# An antibody Fv against a ricin B lectin domain

The starting design is an antibody Fv whose heavy chain (HC) and light chain (LC) both meet the target, a ricin B lectin domain-containing protein from Chloroflexota. All structures and binding effects here are calculated, and only experiments could confirm them.

Target: MLEDPLDEPEFYCVDVAGFGANLNVDSPLQAHTCKPGADDEMFAFNRPAQGQLYLVEHDRCLEADGGSVYVRSCSESPHQRFKYGEDKTFRLESEDLCLVVAGGEGQQAGGRSHVRRDLLLSPCADVEPSLSRWVFPGPSPNL

Starting design: VH: QVQLKESGPGLVAPSQSLSITCTVSGFSLTSYGVHWVRQPPGKGLEWLGVIYSDGTKRYNSALMSRLSINRDNSKSQVFLKLNSLQTDDTAIYYCARQSSEILGLLDYWGQGTLVTVSA VL: DIQMTQSPASLSASVGETVTITCRASENVYVFLAWYQHKQGKSPQLLVYNSNNLAEGVPSRFSGSGSGTQFSLKINSLQPEDFGSYYCQHVFKYPYTFGGGTKLEIK

Predicted complex (target, then binder):
């Protein structure tokens, strides 16, 4: 979950596009208005292995590809390995790139009160804190 | 040594199917994605699609109805198939490895194979 | 899909000149743009990744710049080996489309 709601009434979560039978696991992941109790947004960090972000309901891991992130079969790819820093950033271990939410305005998504933004990788030296600080709404999976 | 080599039919008639084999060495297809790119004569590069290390496939939307990419990991081979050939499918076809170090980078390319679609 | 528009399509220049090639994306690709050099009868070779990072072994007379939708490749003090075709490619989100290319020829 992004720590800053970016002037929205609700927070942003990492999200798989679509829902239910229309879930698009092949599209890039996005930042989307958090859906309380939605398992499609439930990533466990350091699962199945250290540094991975595990989408429990689909048995897939977050993987960097180009400038975006996707859900793919969990593997030993270095593009599935992240570090969570004291600055609350998720840093890709293979390159010095941080997981960020795109700046600017949110786009309407789902219902009228839901918004989305691109999720991307950015050089960690250039990130804005409000777009790059992630918090866990539940207990941390590996601390 | 990382190497990729394309092997194709050279000349194919319109309405037929094209099959190209990319044989790789020096790396495992279970560790790296492989992309396909073509260059029509006198024109630029066109991205065709990819097969990732987990077997996930993605295709250029303009060719999606005619294109398939498959692999045989035990033979270190990736296959491109393009159905319903037209003369504008004439091109040099390349396979290229996706870097594991730098996102989106095609770090090693094959030499290319010319395919001519002509009656 | 994100379309890449590259200009000029062809360019004539003399050895020692400085040239700039531009690439425009139809959507924001942030910094996720690569430049490739392609010489006749050879495989493409990477020059620049993430807009402004030189690939290993690429001479410092090459430089990339830009972000968002507007990008440039600059070649200072052209050498005889720099003549050939140049392509941008975005790598922000799939599909990773190429620009139309720029053919750089000796004047």
């Amino acid at each position: 979950m992004l720590e800053d709601p970016l002037d929205e009434p609700e927070f942003y979560c990492v999200d798989v596009a679509g829902f239910g039978a229309n879930l698009n696991v092949d599209s890039p992941l996005q930042a989307h208005t958090c859906k309380p109790g939605a398992d499609d947004e439930m990533f466990a960090f350091n699962r199945p292995a250290q540094g991975q972000l595990y989408l429990v309901e689909h048995d897939r891991c977050l993987e960097a590809d180009g400038g975006s992130v996707y859900v793919r079969s969990c593997s030993e790819s270095p593009h599935q390995r992240f570090k969570y820093g004291e600055d609350k950033t998720f840093r890709l271990e293979s390159e010095d790139l941080c997981l960020v939410v795109a700046g600017g305005e949110g786009q309407q998504a789902g219902g009228r009160s839901h918004v989305r933004r691109d999720l991307l990788l950015s050089p960690c030296a250039d990130v804005e804190p409000s777009l790059s600080r992630w918090v866990f709404p539940g207990p941390s999976p590996n601390l | 040594q990382v190497q990729l080599k394309e092997s194709g039919p050279g000349l194919v008639a319109p309405s037929q199917s094209l099959s190209i084999t990319c044989t790789v060495s020096g790396f495992s297809l279970t560790s790296y994605g492989v992309h396909w790119v073509r260059q029509p004569p006198g024109k630029g590069l066109e991205w065709l699609g990819v097969i990732y290390s987990d077997g996930t496939k993605r295709y250029n939307s303009a060719l999606m109805s005619r294109l398939s990419i498959n692999r045989d990991n035990s033979k270190s081979q990736v296959f491109l198939k393009l159905n319903s050939l037209q003369t504008d499918d004439t091109a040099i076809y390349y396979c290229a490895r996706q870097s594991s170090e730098i996102l989106g980078l095609l770090d090693y390319w094959g030499q290319g194979t010319l395919v001519t679609v002509s009656a | 899909d994100i379309q890449m528009t590259q200009s000029p399509a062809s360019l004539s220049a003399s050895v020692g000149e400085t040239v700039t090639i531009t690439c425009r994306a139809s959507e924001n690709v942030y910094v996720f743009l690569a430049w490739y050099q392609h010489k006749q009868g050879k495989s493409p070779q990477l020059l620049v990744y993430n807009s402004n990072n030189l690939a290993e072994g690429v001479p410092s007379r090459f430089s990339g710049s830009g972000s968002g939708t507007q990008f440039s490749l600059k070649i200072n003090s052209l050498q005889p080996e720099d003549f050939g075709s140049y392509y941008c490619q975005h790598v922000f989100k799939y599909p990773y489309t190429f620009g139309g290319g720029t053919k750089l020829e000796i004047k």

Each chain is numbered sequentially, not by an antibody scheme. Residues marked HC or LC are the binder's; unmarked ones are the target's.

The Fv sits over the stretch from Asp65 to Ser68. HC Tyr52, HC Gln98 and LC Tyr96 hydrogen-bond to Asp65, while LC Val91 and LC Phe92 pair backbones with Gly67. HC Leu103 lies against Ala64, Gly66, His79, Leu92 and Leu97, and HC Arg58 forms a salt bridge with Asp26. Each mutant is compared with the working design, the best so far.

## LC CDR1 and HC CDR2

Q: What does LC F32L do?

A: It brings a large predicted loss, and the mutant cannot be placed reliably on the target. LC Phe32 covers Gly66, Gly67 and Leu121. Glycines leave backbone exposed, which a flat ring probably covers better than branched leucine.

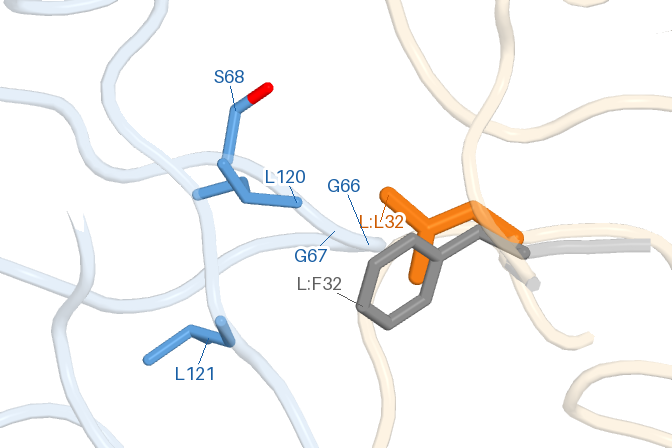
LC F32L is overlaid on the earlier pose near Gly66, Gly67 and Leu121, with the old side chain gray, the new one orange and target residues blue. These views use one predicted model apiece and draw its polar contacts as dashes; the text counts only contacts that most of the models share.

Q: How does HC D54S fare?

A: The modelled interaction gets much weaker, with no dependable binding position. HC Asp54 rests against Ser73 and hydrogen-bonds to its backbone. Serine is shorter and uncharged, so it may be unable to keep that bond.

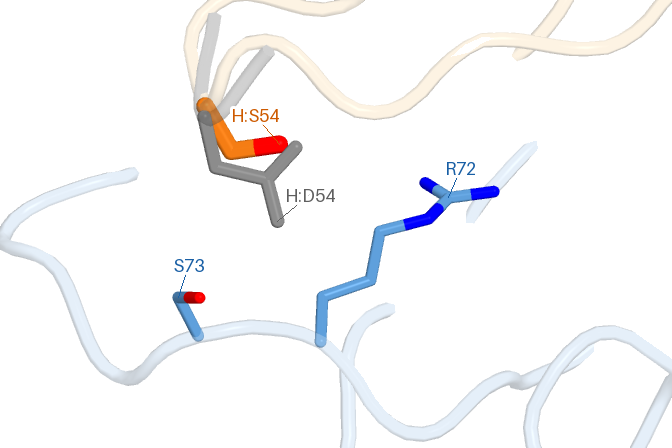
HC D54S is overlaid on the earlier pose beside Arg72 and Ser73.

Q: What follows from HC S53H?

A: A predicted gain makes this mutant the working design. HC Ser53 has no lasting contact, whereas histidine reaches Glu63, lying against it and forming a hydrogen bond. A ring that can donate hydrogen bonds plausibly suits this carboxylate. LC Tyr94 also gains a bond to the Asp26 backbone.

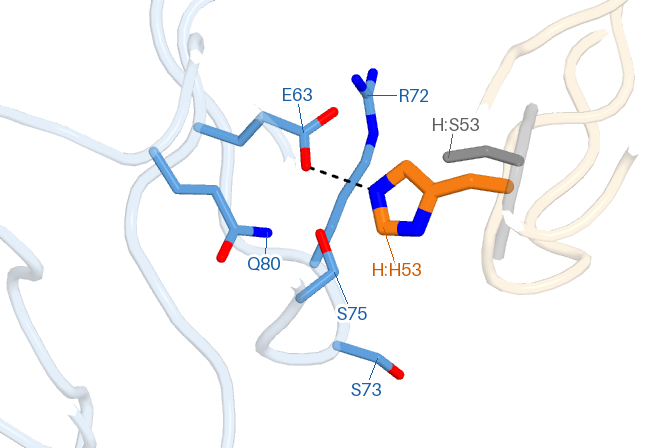
HC S53H is shown with Glu63, Arg72 and Ser73.

## The CDR3 loops

Q: What happens with HC I102T + LC Y94S?

A: The pair is predicted to be neutral and is not kept. HC 102 only grazes Glu95 as either residue. Serine at LC 94 gives up the packing on Tyr70 and the bond to Asp26, but keeps its main-chain bond to Tyr70. The tyrosine ring may therefore contribute little.

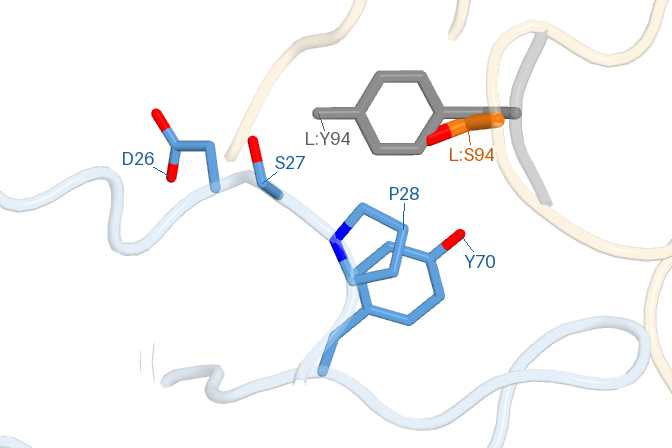
LC Y94S is shown with Asp26, Pro28 and Tyr70.

Q: And HC S99G + LC V91L + LC F92H?

A: Together they are expected to reduce affinity. HC 99 remains marginal near His79, and LC 91 keeps its backbone bond to Gly67. Histidine at LC 92 retains one bond to Ser68 but loses phenylalanine's packing on Gly67 and its backbone pairing with both residues. Nearby, LC Phe32 trades Gly66 for Leu120. A loosened hold on the glycines is a likely cause, though no edit is isolated.

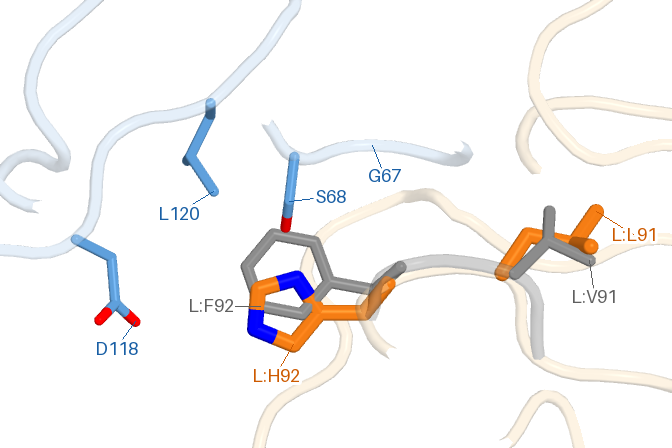
LC F92H and LC V91L are shown with Gly67, Ser68 and Leu120.

Q: What is the effect of HC S100L + HC G104S?

A: The modelled interaction gets stronger, and both edits join the working design. Leucine at HC 100 preserves the main-chain bond to His79 and adds nonpolar contact with Pro78. At HC 104, glycine only brushes Gly66, while serine hydrogen-bonds to Asp65 and the Gly66 backbone. Either edit, or both, could account for the gain.

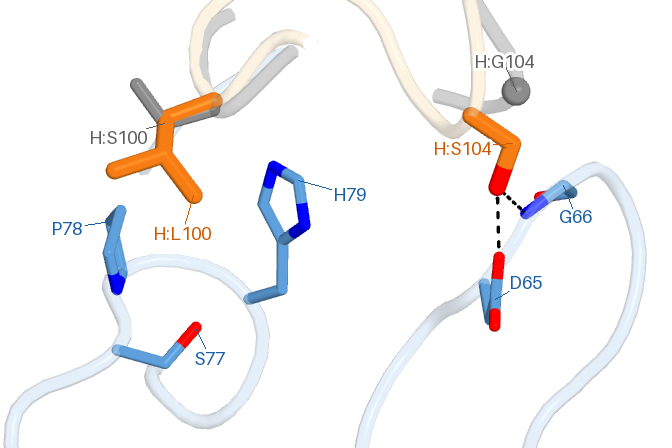
HC S100L and HC G104S are shown with Asp65, Gly66, Pro78 and His79.

## HC CDR2 and the Glu63 patch

Q: How does HC D54I compare?

A: It is predicted to be strongly deleterious, leaving the Fv's placement uncertain. HC Asp54 now lies against Arg72 as well as Ser73, and isoleucine's side chain cannot replace its hydrogen bond. Taken with the serine mutant, this suggests the site favors a carboxylate, perhaps helped by Arg72's positive charge.

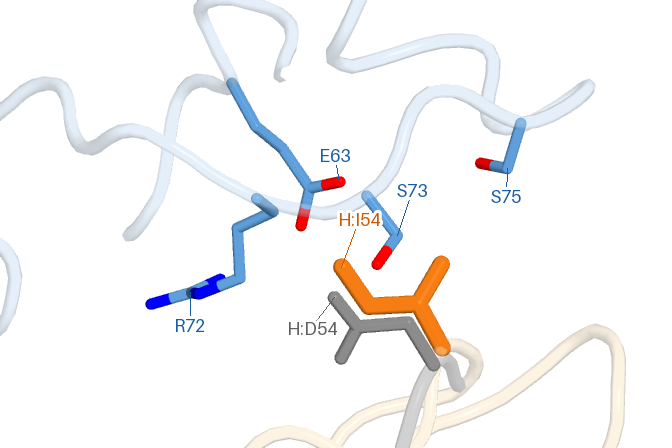
HC D54I is overlaid on the earlier pose near Arg72 and Ser73.

Q: What about HC H53W + HC I102T + LC Y94S?

A: The predicted loss is large, and no trustworthy complex emerges. The edits replace HC His53, which bonds to Glu63, the peripheral HC Ile102, and LC Tyr94, which now contacts Asp65 and Tyr70. The latter two edits were neutral together in an earlier design, so suspicion falls on the bulky tryptophan.

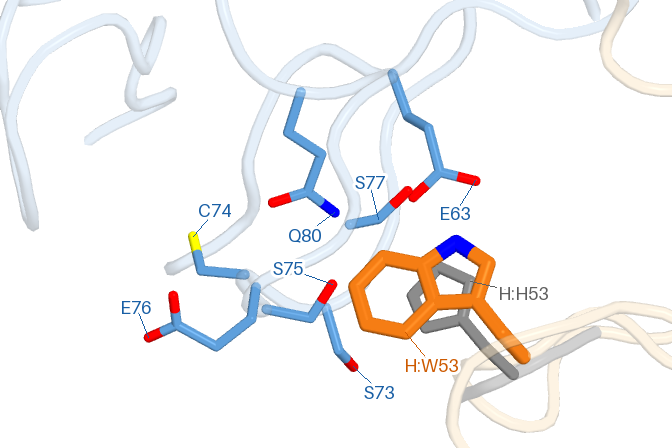
HC H53W is overlaid on the earlier pose near Glu63, Ser73 and Gln80.

## The CDR3 loops and LC CDR1

Q: What comes of HC I102R + LC V31I + LC Y94H?

A: This combination is expected to enhance affinity and becomes the working design. Arginine at HC 102 turns a glancing contact with Glu95 into a salt bridge. Isoleucine at LC 31 settles against Pro123, which valine only skims. Histidine at LC 94 sheds tyrosine's packing but keeps the bonds to Asp65 and Tyr70. The new charge pair is an appealing explanation, but the contributions cannot be separated.

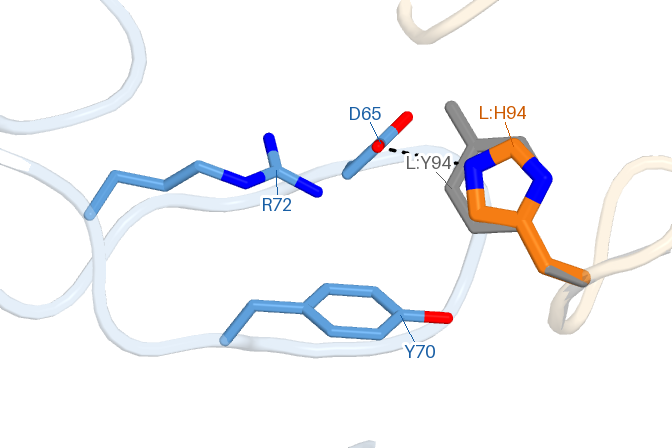
LC Y94H is shown with Asp65, Tyr70 and Arg72.

Q: How does HC S99R + HC L100H + LC Y30L turn out?

A: It is predicted to be deleterious. Little changes at the HC sites: HC 99 still grazes His79, and HC 100 keeps its contacts with Pro78 and His79. LC Tyr30, however, bonds to Asp118 and leans on Leu120, while leucine merely brushes Leu121. Despite new contacts elsewhere, the HC Arg58 salt bridge and the backbone pairing of LC Phe92 with Ser68 also disappear. Losing the tyrosine may be the main cost.

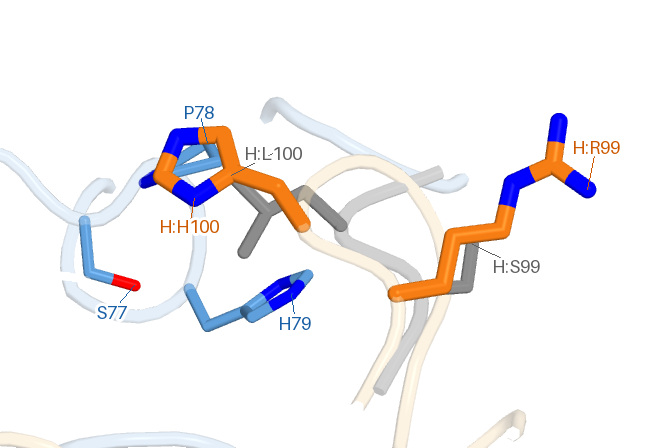
HC L100H and HC S99R are shown with Ser77, Pro78 and His79.

Q: What does LC Y30W + LC I31V do?

A: The modelled interaction gets weaker. Tryptophan at LC 30 lies against Ala102 and Leu120 but lacks tyrosine's bond to Asp118. Valine at LC 31 still contacts Pro123, and LC Asn50 gains a bond to Glu95. The missing hydroxyl is thus the likelier cause, although the edits come together.

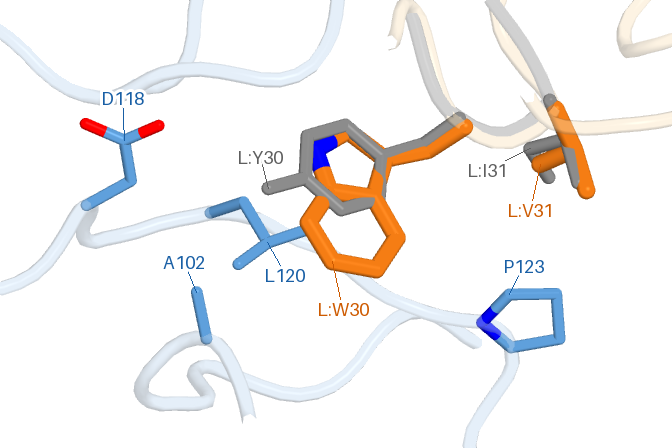
LC Y30W and LC I31V are shown with Ala102, Asp118, Leu120 and Pro123.

Q: And HC E101Q + HC S104E + LC Y30L?

A: The result is a predicted loss. HC 101 stays at the fringe near Ser94. Glutamate at HC 104 loses serine's bonds to Asp65 and Gly66 and holds no lasting contact, possibly because Asp65 repels it. Leucine at LC 30 again forfeits Asp118 and Leu120, and LC Phe92 again loses its backbone pairing with Ser68. Either of these two edits could be responsible.

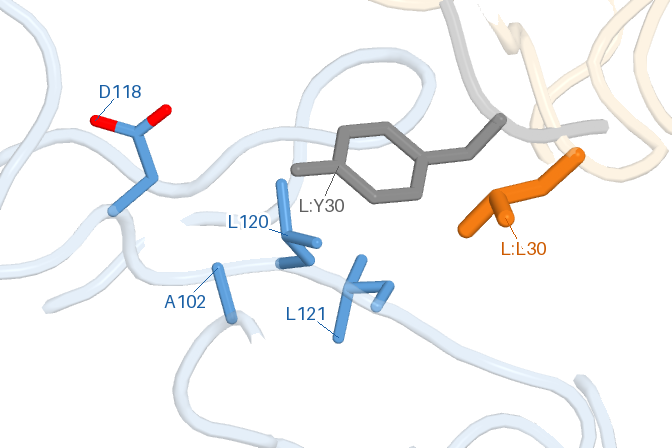
LC Y30L is shown with Asp118, Leu120 and Leu121.

## HC CDR2 and the neighboring loops

Q: What happens with HC H53Y + HC L100N + LC H94L?

A: Affinity is expected to fall sharply, and the mutant finds no convincing position. Tyrosine puts a larger ring where HC His53 meets Glu63. Asparagine at HC 100 is a more polar partner for Pro78, and leucine at LC 94 has no side-chain donor for Asp65. Any of these might contribute.

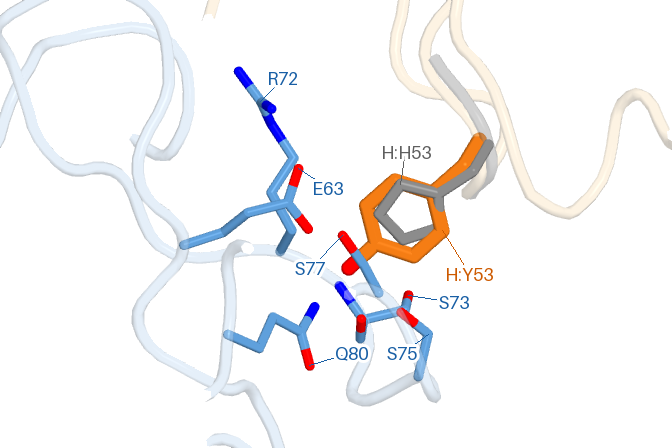
HC H53Y is overlaid on the earlier pose near Glu63, Arg72 and Ser73.

Q: What does HC H53W do alone?

A: It causes a large predicted loss, and the Fv shifts on the target. Tryptophan loses histidine's hold on Glu63 and finds no stable partner. HC Asp54 also leaves Arg72, and LC Lys93 leaves Pro28. Since serine is tolerated here, excess bulk seems a better explanation than the lost bond alone.

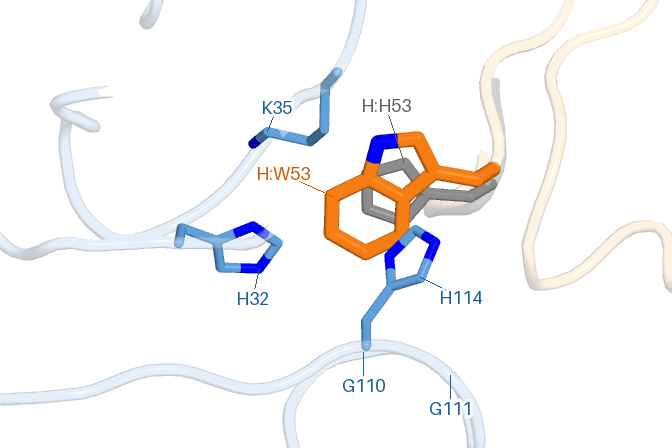
HC H53W is shown with the old binder overlaid on the new pose, near target His32, Lys35 and His114.

## What the target wants

The best design carries HC S53H + S100L + I102R + G104S and LC V31I + Y94H. It has a confidently modelled interface and a large predicted gain over the start.

Best design: VH: QVQLKESGPGLVAPSQSLSITCTVSGFSLTSYGVHWVRQPPGKGLEWLGVIYHDGTKRYNSALMSRLSINRDNSKSQVFLKLNSLQTDDTAIYYCARQSLERLSLLDYWGQGTLVTVSA VL: DIQMTQSPASLSASVGETVTITCRASENVYIFLAWYQHKQGKSPQLLVYNSNNLAEGVPSRFSGSGSGTQFSLKINSLQPEDFGSYYCQHVFKHPYTFGGGTKLEIK

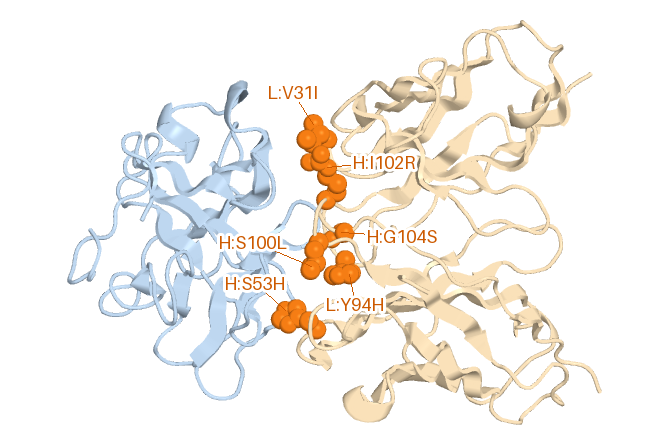
The whole final complex shows the target in pale blue, the binder in pale orange and side chains changed from the start as orange spheres.

The predictions favor hydrogen-bond donors around Asp65: HC Tyr52, HC Ser104, LC His94 and LC Tyr96. Beside them, LC Phe32 and LC Phe92 cover the Gly66–Gly67 turn, and HC Leu103 supplies nonpolar packing. Single edits give the clearest evidence, favoring phenylalanine at LC 32, histidine at HC 53 and aspartate at HC 54.

Combined edits suggest arginine at HC 102 for Glu95, leucine at HC 100 for Pro78, isoleucine at LC 31 for Pro123, and tyrosine at LC 30 for Asp118 and Leu120.

The predictions argue against larger rings at HC 53, serine or isoleucine at HC 54, and leucine at LC 32. Less certainly, they disfavor an acid at HC 104, histidine at LC 92, and removing the hydroxyl at LC 30.